# Editing a minibinder against a PemK/MazF family toxin

Our target is a PemK/MazF family toxin.

Target sequence: MRKGEVWVYYDRDSQKLRPAVVVGNKLLETDNDVVIAKLTSHEPRNEYDIKLEKWKEYGLRNESTVRCSKLFTLKEHELRFYVAQIDEEMTEKIKQTITRYILD

Starting minibinder: SPELAALRAELESLLANLKQMGEFMVEYRAEHGEEEEEAEEEEEDGEASLTLADIMEMYQALAERAMEVLRALQ

Structure prediction before any mutation:
């Protein structure tokens, strides 16, 4: 897994299949943890939300916004299948927005 | 040729992705039964979701691309 990849996981709390953006991919010897940022179908609501204008080209089914303030840890195996790689420019923007969110 | 190498690499990636998606769909149906396309309901936080039908359409699109690449390699 690489940063900027979109994968699908099964959200057991809501019983829904959800896309997610990989933003942390270092595997530790004791843990197979991956950090994801959530996707939403609504428009950006704050400065940490980034709209994916190219969502159709990425193979996403709906308009999608990356919520850079909604970070979650999953086990690697909870990411079930790959969807797409967000382009390098947008992946860098996502990484920088997350960093800013954490440091602010 | 560089073009043929690129097509072979793409085909390998497509086949790996299709296998992963196919295995997931088999597991998902076994756990949740027949798919039914649901009308999208309001979600308070607007979290994105996918139906099994969405995944099947994505699978079909990738399969069609794989067939195109295979033909180009013949």

Every structure and binding effect we discuss comes from prediction, not from measurement.

## E27R/S49V

We begin with the binder's Glu27, in the first helix, which forms a salt bridge with the target's Arg80, and its loop residue Ser49, which rests against the target's Lys16. With arginine and valine in their places, predicted affinity decreases. Val49 keeps the lysine contact, but Arg27 puts one positive charge beside another. That repulsion is the likelier cause, although neither edit is tested alone.

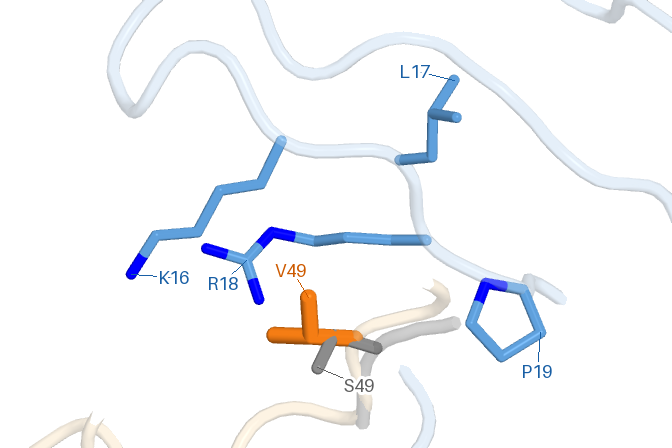
S49V near the target's Lys16, Leu17, Arg18 and Pro19, with the old side chain gray, the new one orange and target residues blue. In every panel, a dashed line is a polar contact in that particular model; some don't hold up in repeat predictions, and the text doesn't count them.

## M21H/Y28F/D54I

On the binder's first helix, Met21 touches the target's Phe81, and Tyr28 its Tyr10 and Leu17. Asp54, on the second helix, pairs with the target's Arg61. Computed binding goes down sharply, and no reliable bound arrangement emerges. Isoleucine cannot form the salt bridge, and histidine is more polar than methionine, but we cannot separate those costs from the loss of tyrosine's hydroxyl.

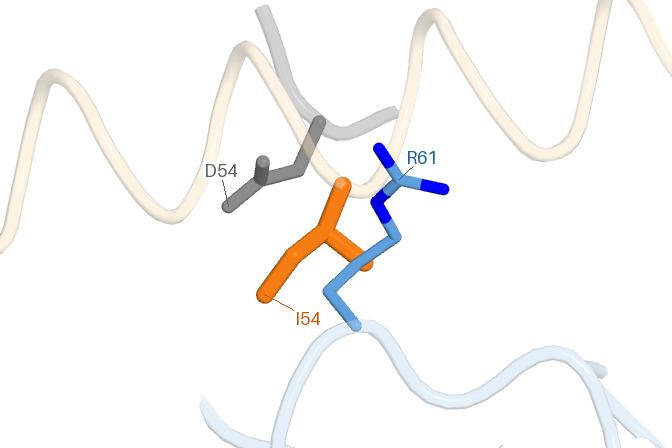
D54I beside the target's Arg61, with the variant laid onto the earlier design's pose.

## Y28L/E44Q

Here the binder's Tyr28, spanning the target's Tyr10 and Leu17, changes along with Glu44, a loop residue that only grazes the target's Arg45. The candidate scores below the working design. Leu28 still reaches Leu17 but loses Tyr10, and Gln44 has no lasting contact. An aromatic ring probably covers this patch better than a shorter aliphatic side chain.

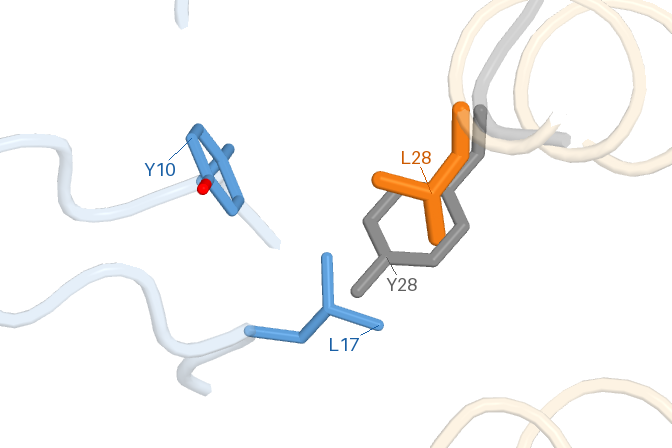
Y28L with the target's Tyr10 and Leu17.

## D45G/A48I

Both positions lie in the binder's loop. The backbone of Asp45 hydrogen-bonds to the target's Thr40 and His42. Ala48 sits against the target's Pro19, Leu39 and Thr40, with backbone bonds to Arg18 and Leu39.

Predicted affinity is essentially unchanged, so we keep the starting design. Gly45 preserves the backbone bonds, which need no side chain. Ile48 reaches the target's Ser41 and Asn62 but gives up the bond to Leu39, so gains and losses may cancel.

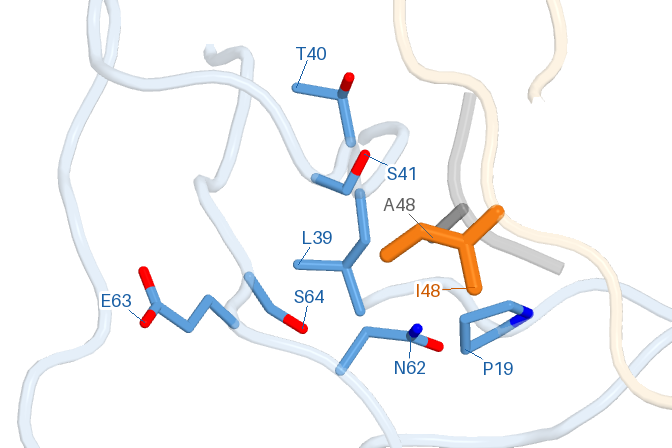
A48I among the target's Pro19, Leu39, Thr40, Ser41 and Asn62.

## N17Q/I55V

The binder's Asn17, on the first helix, just brushes the target's Tyr82, while Ile55, on the second, leans on the target's Phe81. This pair of edits is expected to enhance affinity, and both go into the working design.

Gln17 now lies against Tyr82 and hydrogen-bonds to the target backbone at Tyr82 and Val83, while Val55 retains Phe81. Glutamine's extra methylene plausibly brings its amide within reach of the strand, though valine may also contribute.

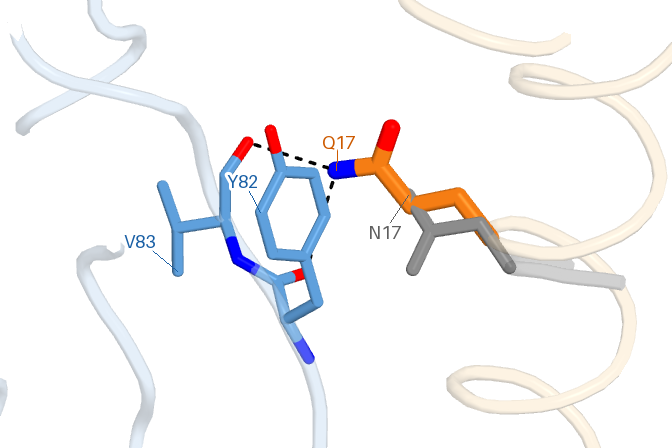
N17Q beside the target's Tyr82 and Val83.

## A39E/D45G/G46Y

Back in the binder's loop, Ala39 skims the target's Lys16, and Asp45 now only skims its His42, Arg45 and Arg67. Gly46 makes backbone hydrogen bonds to the target's Thr40 and Ser41.

Computed binding holds about level, and we pass on these edits. Glu39 and Gly45 find no regular partner. Tyr46 spreads over the target's Thr40, His42, Arg45 and Arg67 but loses Ser41, perhaps trading backbone bonding for surface coverage.

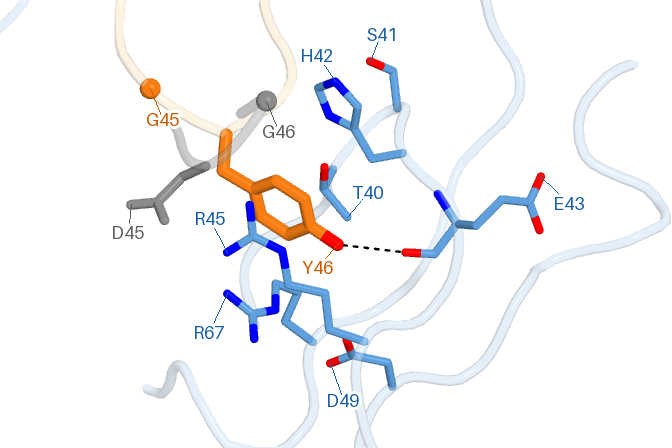
G46Y and D45G near the target's Thr40, Ser41, His42, Arg45 and Arg67.

## Q17N/A39G/M58I

This candidate shortens the binder's Gln17, bonded to the target's Tyr82 and Val83, and Ala39, at the edge of the target's Lys16. It also replaces Met58, which touches the target's Arg61 and Val83 from the second helix.

It scores about even with the working design, which stays. Asn17 keeps only Tyr82, Ile58 keeps only Val83, and Gly39 is out of contact. New interactions, including a salt bridge from the binder's Glu40 to Arg61, may compensate. This cautions us against giving glutamine all the credit earlier.

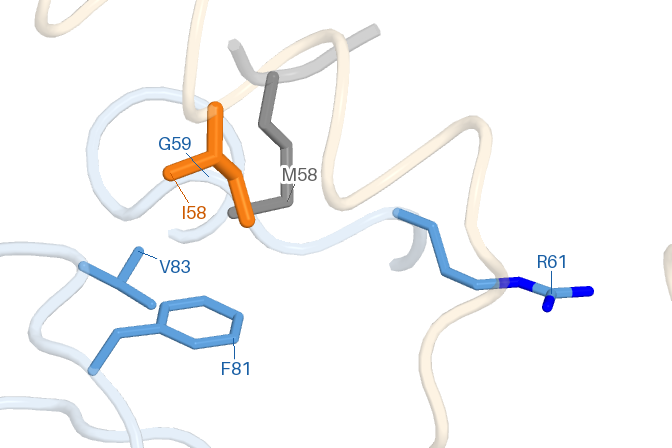
M58I with the target's Gly59, Arg61, Phe81 and Val83.

## Q17L/V55W

Now leucine replaces the binder's Gln17, with its bonds to the target's Tyr82 and Val83, and tryptophan replaces Val55, next to the target's Phe81. Predicted affinity decreases steeply, and the binder has no dependable placement. Leucine's side chain cannot hydrogen-bond, and tryptophan may crowd a space that accepts valine or isoleucine. Either could be responsible.

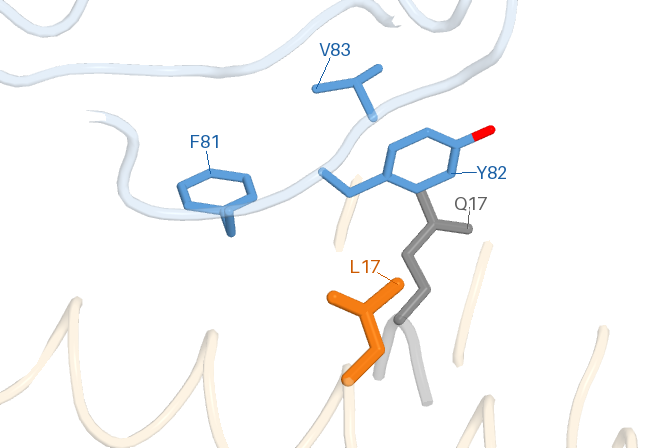
Q17L near the target's Phe81, Tyr82 and Val83.

## M21H/H32K/E40F

The binder's Met21 contacts the target's Phe81, His32 contacts the target's Tyr10, and Glu40 has no settled partner in the working design. Together, the edits are expected to reduce affinity greatly.

His21 keeps Phe81 and bonds to the target's Tyr82 backbone, Lys32 bonds to Tyr10, and Phe40 stays unengaged. Meanwhile, the binder's Gln17 loses its hydrogen bonds. Both candidates carrying His21 fare badly, suggesting that this spot prefers a nonpolar residue, though other edits accompany it each time.

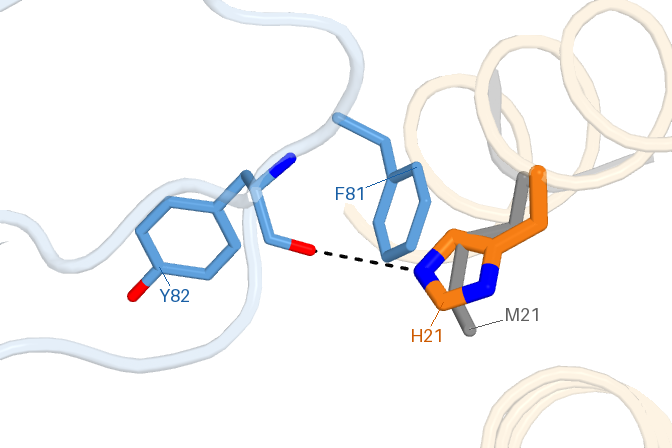
M21H with the target's Phe81 and Tyr82.

## Y28E/E57R

We return to the binder's Tyr28, lying on the target's Tyr10 and Leu17, and also change Glu57, a second-helix residue that forms a salt bridge with the target's Arg61. The result scores far below the working design.

Glu28 abandons the patch for a salt bridge with the target's Arg80, and Arg57 disengages, possibly repelled by Arg61. The new ion pair apparently cannot make up for what both positions lose.

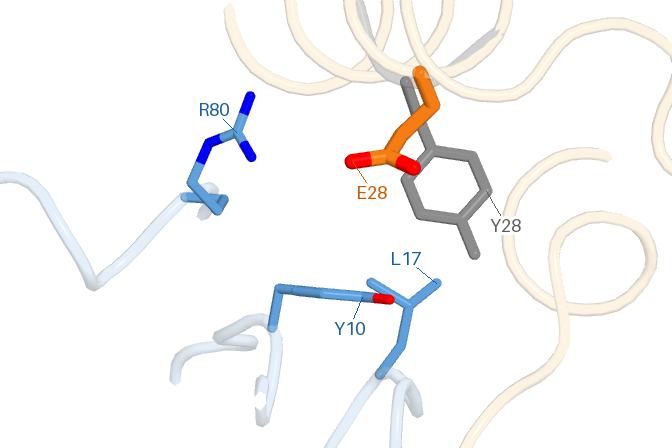
Y28E with the target's Tyr10, Leu17 and Arg80.

## A48L/Q74A

The binder's Ala48 nestles against the target's Pro19, Leu39 and Thr40, whereas Gln74, at the C-terminus, is away from the interface. We see no real shift in predicted affinity, and neither edit is kept.

Ala74 remains uninvolved. Leu48 extends to the target's Ser41, Asn62 and Ser64 but, like isoleucine, loses the backbone bond to Leu39. The site seems to have room for bulk without necessarily rewarding it.

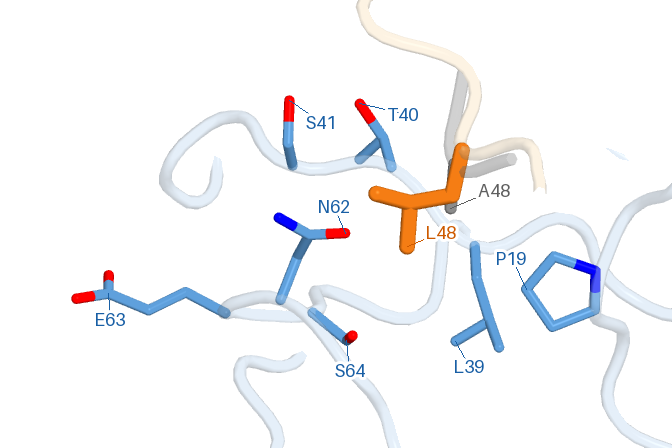
A48L among the target's Pro19, Leu39, Thr40, Ser41, Asn62 and Ser64.

## S49L/L50K

Further along the binder's loop, Ser49 touches the target's Lys16. Leu50 fits against the target's Val8 and Arg61 and pairs its backbone with Leu17. Computed binding goes down drastically, leaving no trustworthy model of the complex. Lys50 would put a positive charge between a hydrophobic residue and an arginine, which makes it the main suspect, but Leu49 cannot be cleared.

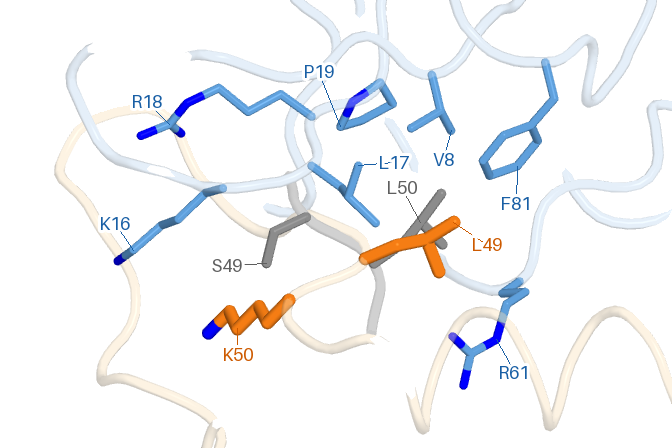
S49L and L50K near the target's Val8, Lys16, Leu17, Pro19 and Arg61.

## Q20V/F24K/E44D

On the binder's first helix, Gln20 touches the target's Trp7 and Phe81 and bonds to its Tyr82 backbone. Phe24 covers the target's Leu17, Arg80 and Phe81, while the loop's Glu44 has no fixed partner. A large decrease in predicted affinity follows.

Val20 loses contact, Lys24 retains only Phe81, and Asp44 just grazes the target's Arg18. The binder's Gln17 hydrogen bonds and Glu27 salt bridge disappear too. Removing a ring and an amide together probably unsettles this face of the helix.

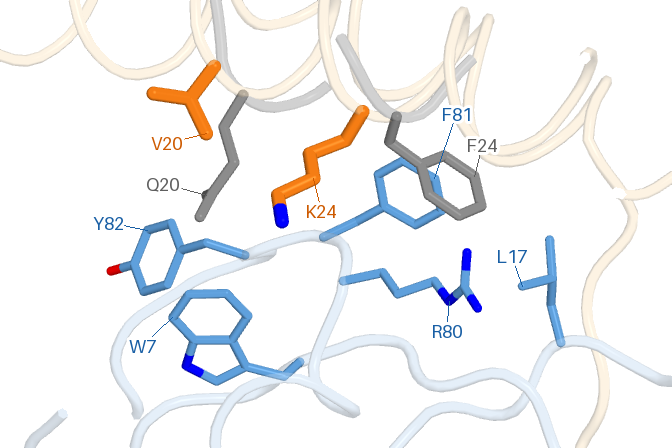
F24K and Q20V with the target's Trp7, Leu17, Arg80, Phe81 and Tyr82.

## A39K/E47D/E57Q

The binder's Ala39 lightly touches the target's Lys16. Its Glu47 forms salt bridges with the target's Arg18 and Lys38, close to the like-charged Asp11, and its Glu57 pairs with the target's Arg61. Computed binding hardly moves, and the working design stands.

Lys39 makes no lasting contact. Asp47 keeps the Lys38 bridge and a backbone bond to Arg18, and no longer approaches Asp11. Gln57 hydrogen-bonds to Arg61, suggesting that a neutral polar partner can suffice there.

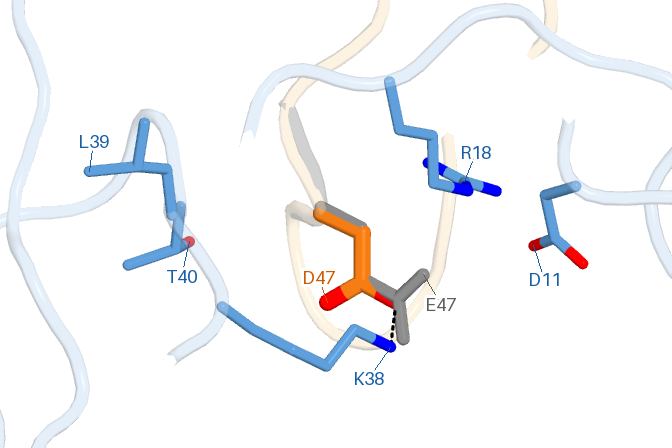
E47D with the target's Asp11, Arg18 and Lys38.

## Q17K/E34P/A48I

The binder's Gln17 bonds to the target's Tyr82 and Val83, Glu34 is a loop residue off the interface, and Ala48 meets the target's Pro19, Leu39 and Thr40. Predicted affinity increases, and we carry all three edits forward.

Lys17 stays against Tyr82 and bonded to Val83. Ile48 adds the target's Ser41 and Asn62, and the binder's Glu43 regains a salt bridge with the target's Arg18. Pro34 touches nothing on the target but might stiffen the loop. Since A48I brought no gain alongside D45G, the benefit may depend on context or on the other edits.

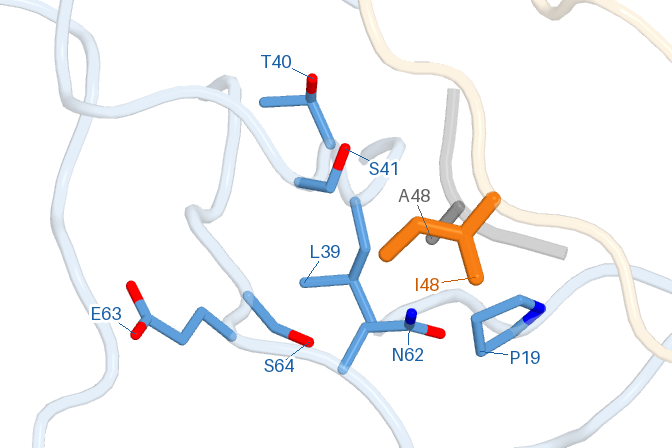
A48I with the target's Pro19, Leu39, Thr40, Ser41 and Asn62.

## S13A/E57P

The binder's Ser13 sits in the first helix, clear of the target, while Glu57 pairs with the target's Arg61. This combination is expected to reduce affinity severely.

Neither new residue holds a target contact, and the binder's Lys17 and Gln20 lose their hydrogen bonds. Proline lacks both glutamate's charge and the amide hydrogen a helix needs, so it may distort the fold as well as remove the salt bridge.

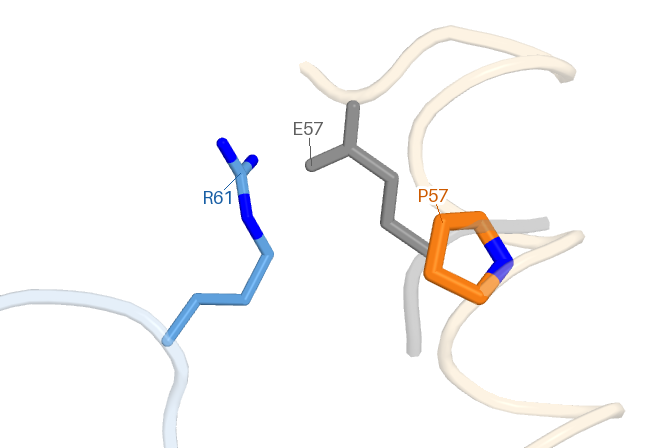
E57P beside the target's Arg61.

## E36S/E57P/A61G

The binder's Glu57, partner of the target's Arg61, again becomes proline. With it change the binder's Glu36, in the loop, and Ala61, in the second helix, both without target contacts. The candidate scores far below the working design.

Pro57 does touch Arg61 here, but without a salt bridge, and Ser36 and Gly61 remain uninvolved. The binder's Lys17 and Gln20 again lose their bonds. The repeated pattern points to proline, with glycine possibly loosening the helix further.

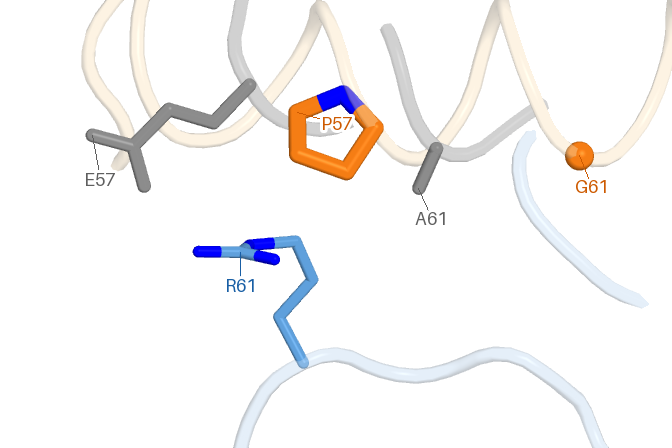
E57P and A61G near the target's Arg61.

## R8E/K17Q

The binder's Arg8, early in the first helix, does not engage the target. Lys17 rests on the target's Tyr82 and bonds to its Val83 backbone. Predicted affinity stays much the same, so nothing is adopted. Glu8 is also out of contact, and Gln17 reproduces lysine's interactions. A long hydrogen-bond donor seems to serve here, with or without charge.

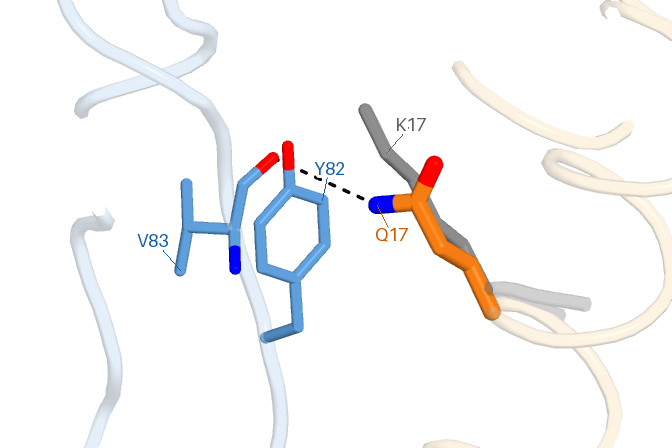
K17Q with the target's Tyr82 and Val83.

## R8E/K17Q/L62V

We again edit the binder's noncontacting Arg8 and its Lys17, at the target's Tyr82 and Val83, and add Leu62, a second-helix residue outside the interface. The candidate scores on a par with the working design, which we retain. Glu8 and Val62 stay off the target. Gln17 now bonds to the Tyr82 backbone too, without any evident benefit.

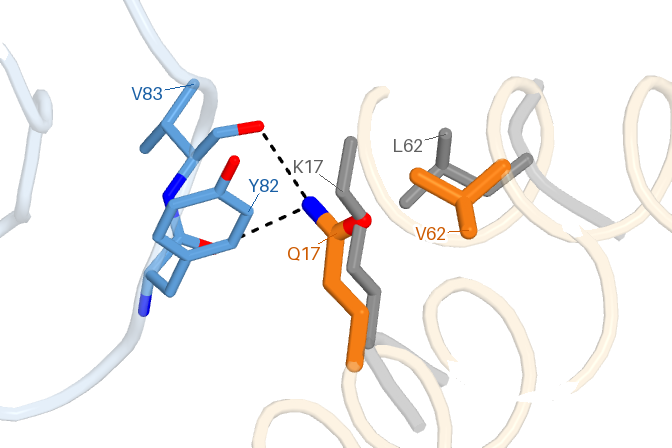
K17Q and L62V, shown with the target's Tyr82 and Val83.

## What this target wants from a binder

The best design carries N17K/E34P/A48I/I55V. It scores far above the start, and its interface is modelled with confidence.

Final minibinder: SPELAALRAELESLLAKLKQMGEFMVEYRAEHGPEEEEAEEEEEDGEISLTLADVMEMYQALAERAMEVLRALQ

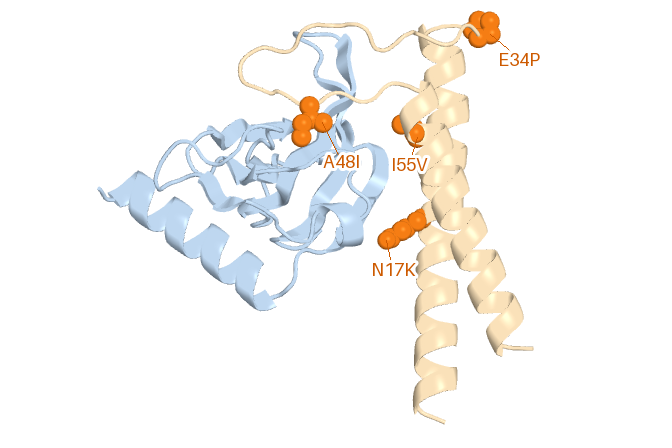
The whole final complex, with the target pale blue, the binder pale orange and side chains that differ from the start as orange spheres.

The predictions favor hydrophobic and aromatic coverage of the target's strands: the binder's Met21, Phe24 and Val55 around the target's Phe81, Tyr28 across Tyr10 and Leu17, and Leu50 against Val8. They also favor polar side chains at binder positions 17 and 20 that reach the target backbone at Tyr82 and Val83.

Acidic residues suit the target's positive charges, with the binder's Glu27 facing Arg80, Glu47 facing Arg18 and Lys38, and Asp54 and Glu57 facing Arg61. Aspartate appears tolerated at 47, and glutamine at 57. The binder's loop lies along the target's Thr40 to His42 through backbone bonds, with room for isoleucine or leucine at 48.

Because the edits come in groups, the warnings are inferences. The predictions argue against positive charges facing the target's arginines, charged or polar replacements at binder positions 21, 24, 28 and 50, proline at 57, and possibly a bulky ring at 55.